Nanobody variants against a reverse transcriptase zinc-binding domain-containing protein

The site on this Plakobranchidae protein posed a mixed chemical problem. Its loops offered backbone groups and asparagines for hydrogen bonding beside nonpolar leucines and prolines, while a helix set small alanines near a charged arginine.

Target sequence: MGKTGRAMYRHMNSTKPKDDIRSIPRKDQATIFRLRTEHAPLNQHLNRTNPEHPPMCPLCNHQFETVPHLLLHCPNLQDLRKQLLPTAPDINKTLYSNREQLMKTSTYYFMAMGRRAAAQRPLDY

Starting nanobody sequence: QLQLVESGGGLVQAGGSMRLSCAASRNIEYNRVGWHRQAPGKQRELVAKIHGGRIDYADSVKGRFTISRDNTKNTVYLQMNSLKVEDTAVYYCAAYDFSNLRYYWGQGTQVTVSS

Co-folded model of the target and the binder:
């Protein structure tokens, strides 16, 4: 069973299909779609197209930077997750949801990318 | 709040060894932690850093200094071997907290290398 197929199935099984993607601004739609399709410019994705690009999460440097890592696991994003994502979050609850939650997930991604950018600046001196 | 306390500095002869400790008031496993130093009349410089599984050193100390971490003691170490007079400085421990984008600094420990 493919990862994307399983994710879609679990989303449909939690409640009535809730996917208010059409009700949010286009900028946020683009963000959510990039996350759903794993085309966000995260390091594992970039490593797949250029093996010289390191796949590690620049925030925690313990795990590959994947969409599940960003949304669910990175310890250096725990405070943002508590603020913006559902309790006991999973891919379905964060990416296939009502309008309010999709906006929060988009905000979460934006704020995480800000931290990511700060983490990638050299701290040589 | 994060507090850092350095220890282990002192006087040592050139060619000698010394180990510095940076004890943190809480778990720093996921922090970026570094040793910096400032010699009289010079700018503060990064000596070594550890972040997750990645370790980086300044060129001037590669092969002589080793940074390590013991998460059970919330402590980061700097082992300094083959010390030179130019290693004389105040050594500072610093930890970066990604959740609030702030550095926390210790008070420093003096290392003096005599010829």
């Amino acid at each position: 069973m493919g990862k994307t197929g399983r994710a879609m199935y679990r989303h449909m099984n939690s409640t009535k299909p809730k996917d208010d993607i059409r009700s949010i601004p286009r900028k946020d739609q683009a963000t959510i779609f990039r996350l759903r399709t794993e085309h966000a410019p995260l390091n594992q994705h970039l490593n797949r197209t250029n093996p010289e690009h390191p796949p590690m999460c620049p925030l925690c440097n313990h795990q590959f930077e994947t969409v599940p890592h960003l949304l669910l696991h990175c310890p250096n994003l725990q405070d943002l997750r508590k603020q913006l994502l559902p309790t006991a979050p999973d891919i379905n609850k964060t990416l296939y949801s009502n309008r309010e939650q999709l906006m929060k997930t988009s905000t979460y991604y934006f704020m995480a990318m800000g931290r990511r950018a700060a983490a990638q600046r050299p701290l040589d001196y | 709040q994060l507090q850092l306390v350095e220890s282990g500095g002192g006087l040592v002869q050139a060619g000698g060894s010394m180990r510095l400790s940076c004890a943190a008031s809480r778990n720093i496993e996921y922090n970026r932690v570094g040793w910096h130093r400032q010699a009289p009349g010079k700018q503060r410089e990064l000596v070594a850093k550890i972040h997750g599984g990645r370790i980086d050193y300044a060129d001037s100390v590669k092969g002589r200094f080793t940074i390590s971490r013991d998460n059970t003691k919330n402590t980061v170490y700097l082992q300094m071997n083959s010390l030179k007079v130019e290693d004389t400085a105040v050594y500072y421990c610093a930890a970066y907290d990604f959740s609030n984008l702030r550095y926390y600094w210790g008070q420093g420990t003096q290392v003096t290398v005599s010829s």

All structures and binding outcomes here were computed, not measured. Numbering is sequential along each chain, and residues are the nanobody's unless assigned to the target.

In the starting model, Tyr30 of CDR1 and His51 and Gly53 of CDR2 engaged the target's loops. Arg32 hydrogen-bonded to the backbone of target Ala119, and Phe98 of CDR3 lay against target Leu59, Asn76 and Ala119. This design was the first running best.

1. Computed for E29P/F98R: much weaker binding than the running best. Glu29 had only grazed target His62, whereas Phe98 had bridged loops and helix. The candidate could not be placed reliably. A charge in that largely nonpolar spot was a plausible cause, though proline may also have distorted CDR1.

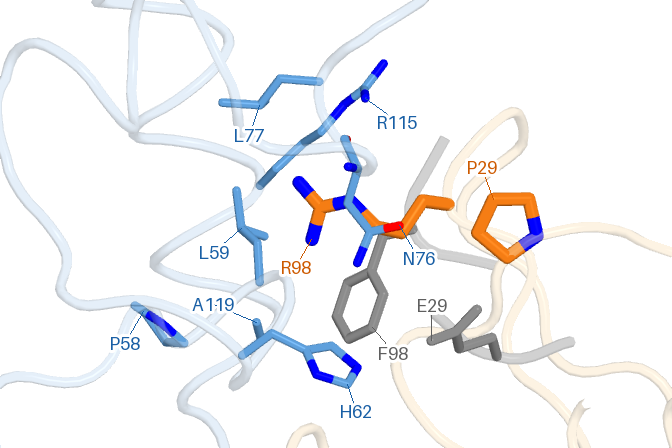
E29P/F98R on the earlier pose near target Leu59, His62, Asn76 and Ala119, with old side chains gray, new ones orange and target residues blue. The close-ups each come from a single predicted structure, whose polar contacts are dashed; the text counts only contacts that most of the models share.

2. When Y30E/A58F was modeled, the complex was greatly destabilized, with no dependable arrangement. Tyr30 had rested against target His62 and Pro75, ring surfaces that glutamate would probably cover poorly. Ala58 had made no lasting contact, and its share of the loss was unknown.

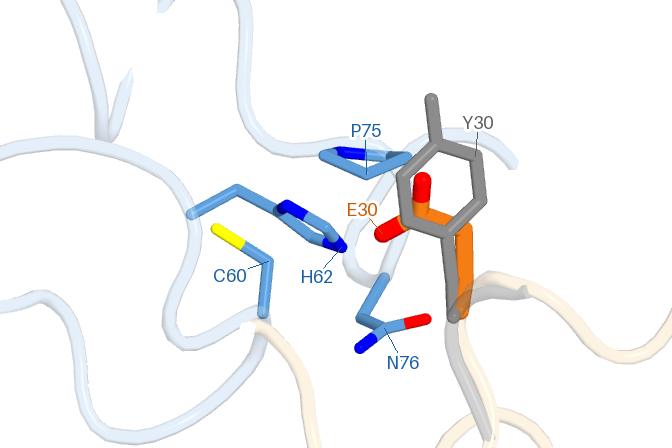
Y30E on the earlier pose, beside target His62, Pro75 and Asn76.

3. Following V33G/Y96L, predicted binding was severely impaired and the docking became uncertain. Val33 had made no consistent contact and Tyr96 only brushed target Ala118, so the contacts did not explain the loss.

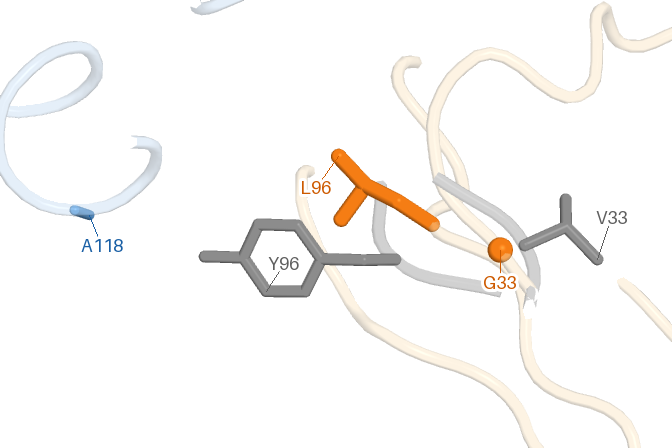
V33G/Y96L on the earlier pose, with target Ala118.

4. G52Y/A58L: predicted binding deteriorated sharply versus the running best. Gly52 had skimmed target Cys60, Asn61 and His62, while Ala58 had no regular partner. No trustworthy complex emerged, perhaps because tyrosine could not fit so close to the target loop.

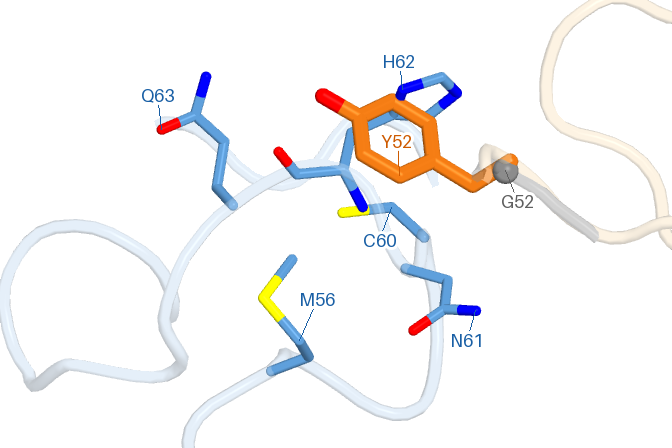
G52Y on the earlier pose, near target Cys60, Asn61 and His62.

5. Computed for R32H/Y103S: much weaker binding, with no clear placement. Histidine may have been too short to replace the hydrogen bond from Arg32 to the backbone of target Ala119. Tyr103 had no stable contact in the running best, but its removal could also have mattered.

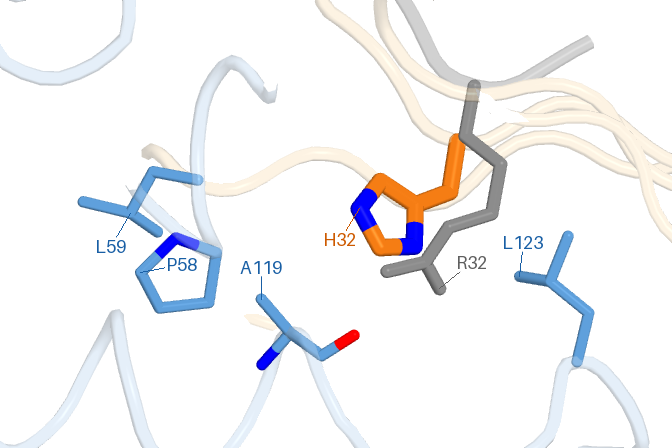
R32H with target Pro58, Leu59, Ala119 and Leu123.

6. When E29A/G53L/A58P/Y96L was modeled, the complex was stabilized. Leu53 kept the backbone-to-backbone hydrogen bond with target Asn61 and added a side chain against target His62, a plausible but unisolated source of the gain. Ala29, Pro58 and Leu96 made no persistent contacts. Tyr30 lost its contact with target His62, and Ser99 its backbone bond to target Arg115. All four changes entered the running best, and the tolerance of Y96L here cast suspicion on V33G in candidate 3.

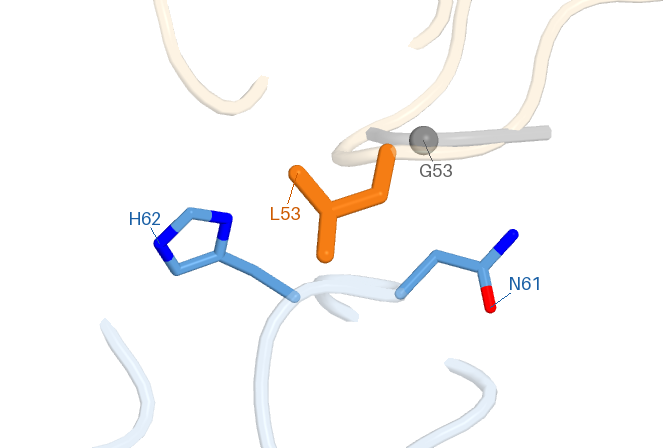
G53L with target Asn61 and His62.

7. Following Y30W/K49S/G52T/R54N, predicted binding was badly impaired, leaving no credible geometry. Tyr30 had leaned on target Pro75 and bonded through its backbone to target Asn76; the other three touched the target only lightly. Crowding by tryptophan or branched threonine was possible, as was an effect of removing two positive charges.

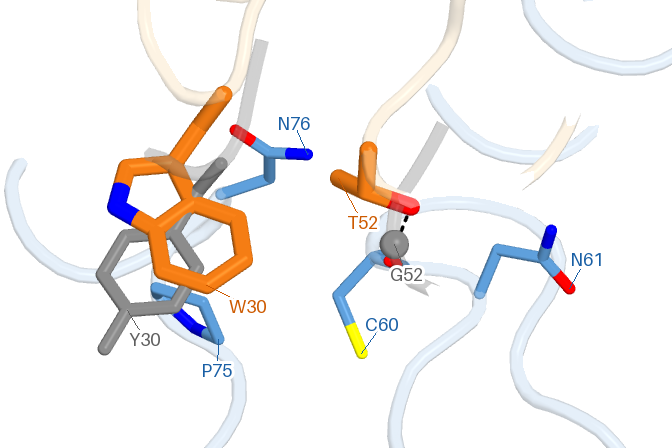
Y30W/G52T with target Cys60, Asn61, Pro75 and Asn76.

8. G52N/S99D: expected binding fell far below the running best, and the orientation was unresolved. Asparagine added bulk where Gly52 had skirted target Cys60 and Asn61. Ser99 had lain near target Asp79 and Arg115, so aspartate could have met repulsion as well as attraction.

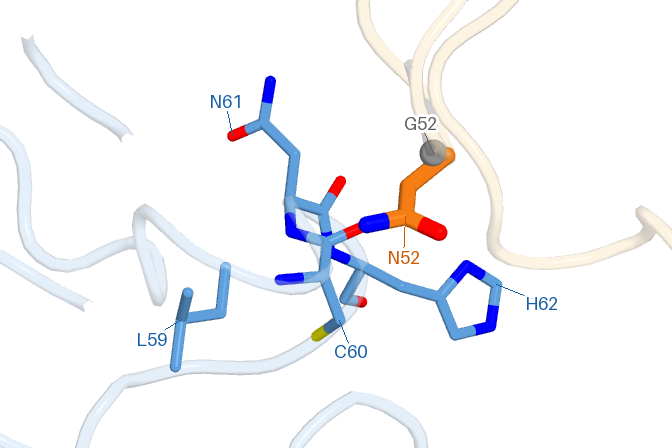
G52N on the earlier pose, near target Cys60 and Asn61.

9. Computed for H51V/G52Y/F98E/L101I: far weaker binding, without a reliable complex. His51 had hydrogen-bonded to the backbone of target Leu59 and nestled against target Cys60 and Asn61, and valine's side chain could make no such bond. The Phe98 ring was also lost, Gly52 was enlarged, and Leu101 was reshaped beside target Ala118, so blame could not be assigned.

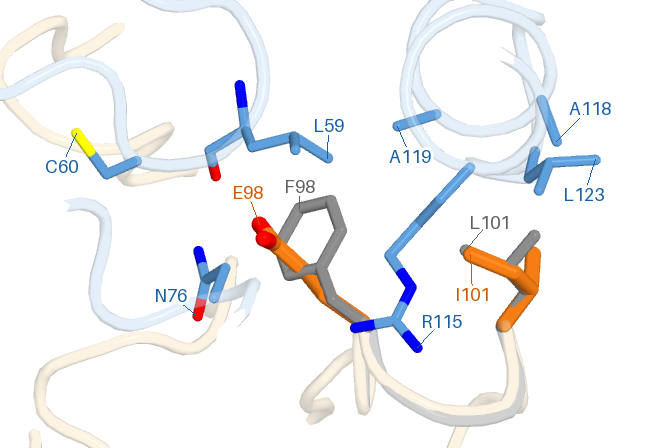
F98E/L101I on the earlier pose, near target Leu59, Asn76, Ala118 and Ala119.

10. When H51Y/F98W was modeled, the complex was strongly destabilized and had no settled arrangement. Both positions stayed aromatic, but both side chains grew. His51 and Phe98 had each contacted target Leu59, suggesting that size and hydrogen-bond geometry mattered more there than aromatic character alone.

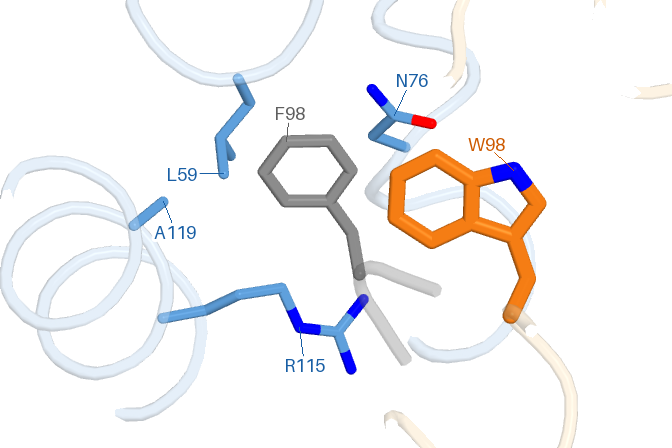
F98W on the earlier pose, among target Leu59, Asn76, Arg115 and Ala119.

11. Following H51Y/Y103S, modeled binding was greatly impaired, with no convincing fit. In this running best, Tyr103 lay against target Leu123 and hydrogen-bonded to target Asp124. Serine probably reached neither, while tyrosine may have disrupted the fit of position 51 against the target loop.

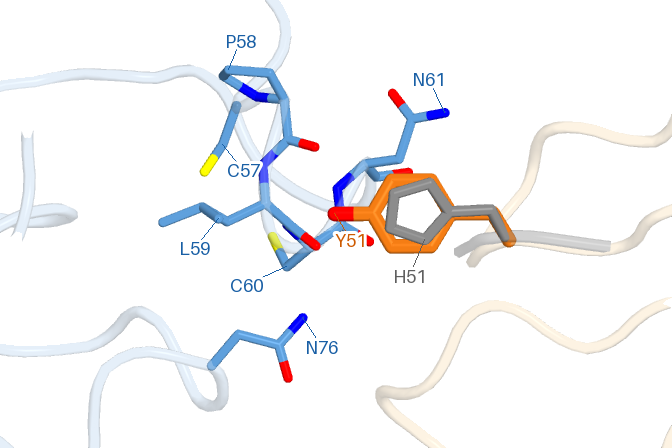
H51Y on the earlier pose, beside target Leu59, Cys60 and Asn61.

12. A29E/K49L: predicted binding improved over the running best. Lys49 had only brushed target Asp124, whereas Leu49 settled against target Leu123, a nonpolar pairing that may explain the gain. Glu29, the starting residue, made no regular contact. His51 now bonded to target Asn61 through its side chain instead of its backbone. Both changes were carried forward.

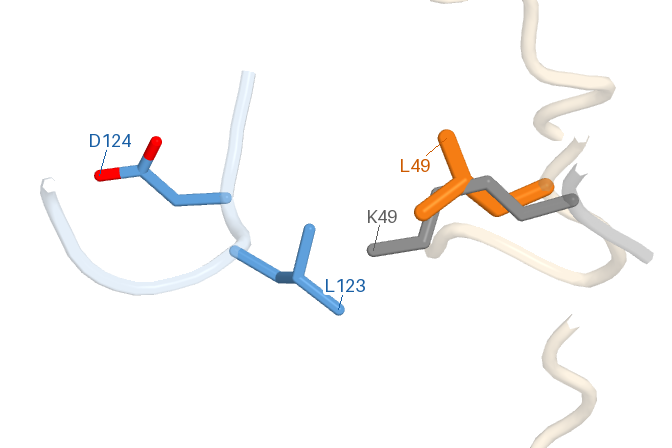
K49L with target Leu123 and Asp124.

13. Computed for F98E/S99D: much weaker binding, with the nanobody's position undefined. Both residues had made backbone hydrogen bonds to target Arg115 in the running best. Any attraction between the new acids and that arginine apparently failed to offset losing the ring against target Leu59 and Ala119.

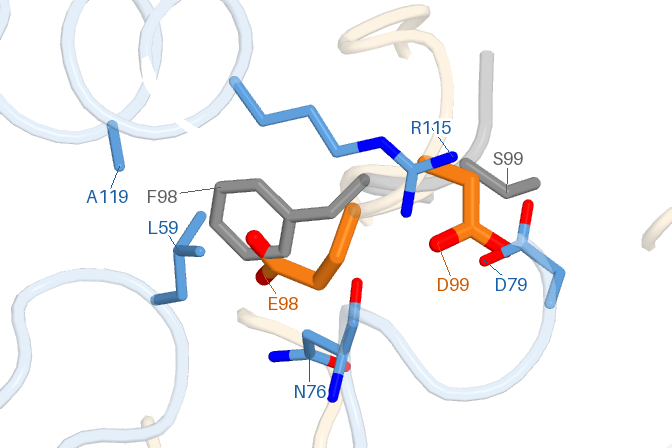
F98E/S99D on the earlier pose, near target Leu59, Asp79, Arg115 and Ala119.

14. When L53F/F98L was modeled, the complex was destabilized. Phe53 kept the contacts with target Asn61 and His62. Leu98 still met target Leu59, Asn76 and Ala119 but lacked the backbone bond to target Arg115. Leucine may have filled this space less well, though neither change was tested alone.

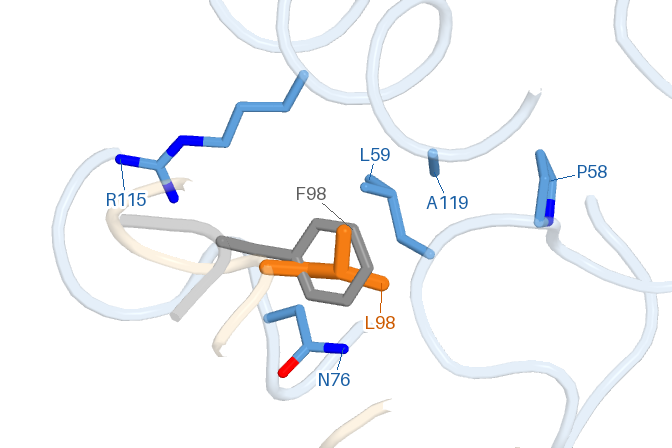
F98L among target Leu59, Asn76, Arg115 and Ala119.

15. Following L96Y/L101E, the complex showed improved predicted binding. The restored Tyr96 rested on target Ala119, and Glu101 kept leucine's contact with target Ala118. Nearby target Arg115 may have favored an acid, although no salt bridge appeared. His51 regained contact with target Cys60 and returned to a backbone bond with target Asn61, while Leu49 left target Leu123. This candidate became the running best.

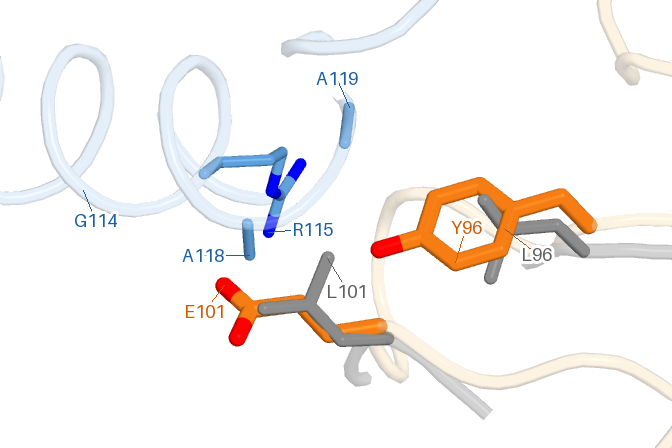
L96Y/L101E with target Gly114, Arg115, Ala118 and Ala119.

16. R32K/F98L: predicted binding deteriorated greatly versus the running best. Lys32 bonded to the backbones of target Ala119 and Arg121 and touched target Leu123, while Leu98 met target Leu59, Asn76, Arg115 and Ala119. Position 98 lost its backbone bond to target Arg115 and His51 left target Cys60, but the contacts did not readily explain so large a drop.

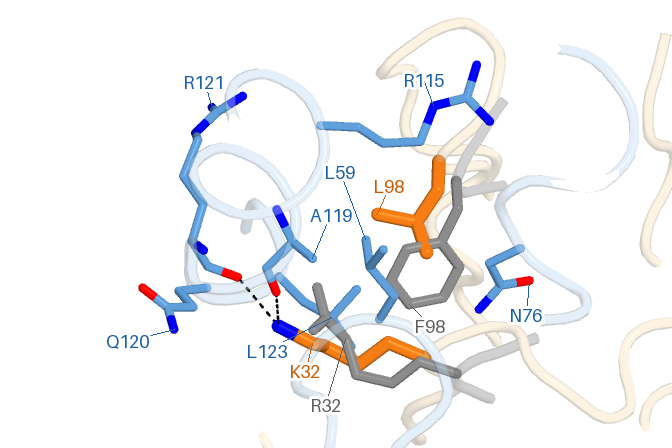
R32K/F98L with target Leu59, Arg115, Ala119, Arg121 and Leu123.

17. Computed for H51Y/L53I/Y96H/Y103E: far weaker binding and no dependable docking. His51 and Leu53 had held the loop around target Asn61, while Tyr96 and Tyr103 had covered target Ala119 and Leu123. Altered shapes at the loop and more polar groups on the nonpolar patches could both have contributed.

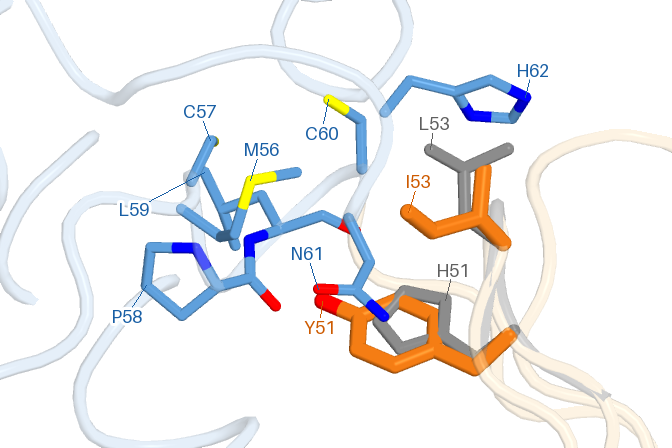
H51Y/L53I on the earlier pose, near target Leu59, Cys60, Asn61 and His62.

Candidate 15 was the best overall, differing from the start by K49L/G53L/A58P/L101E. Its predicted binding was far better than the start's, and its interface was modeled with moderate confidence.

Final sequence: QLQLVESGGGLVQAGGSMRLSCAASRNIEYNRVGWHRQAPGKQRELVALIHGLRIDYPDSVKGRFTISRDNTKNTVYLQMNSLKVEDTAVYYCAAYDFSNERYYWGQGTQVTVSS

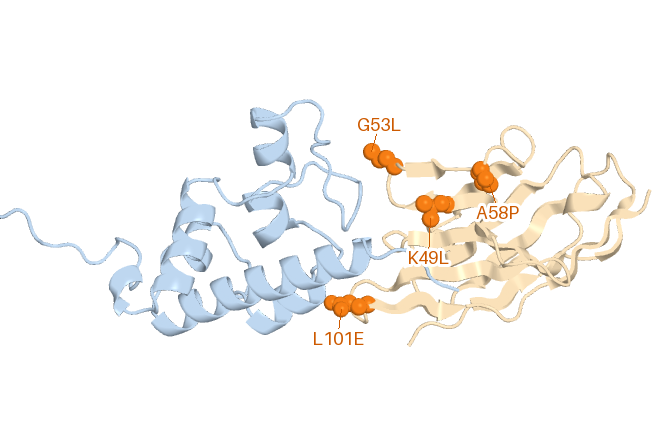
The final complex, with the target pale blue, the nanobody pale orange and side chains that differ from the start as orange spheres.

The predictions favored a binder that spanned the target's loops and helix, with phenylalanine at 98 against target Leu59, Asn76 and Ala119. Around target Asn61, they favored a hydrogen-bonding histidine at 51, glycine at 52 and nonpolar leucine at 53. Tyr30 covered target Pro75, Arg32 and Tyr96 engaged target Ala119, and Glu101 met target Ala118. Tyr103 and the framework residues His36, Arg44 and Trp105 covered the patch formed by target Leu123 and Tyr125. Leu49 and Pro58 were retained without lasting contacts in the final model.

The predictions disfavored candidates with charged or resized side chains at 98, anything larger than glycine at 52, aspartate at 99, or replacements for Tyr30, Arg32, His51 or Tyr103. Because every candidate combined changes, these preferences remained inferences about individual positions.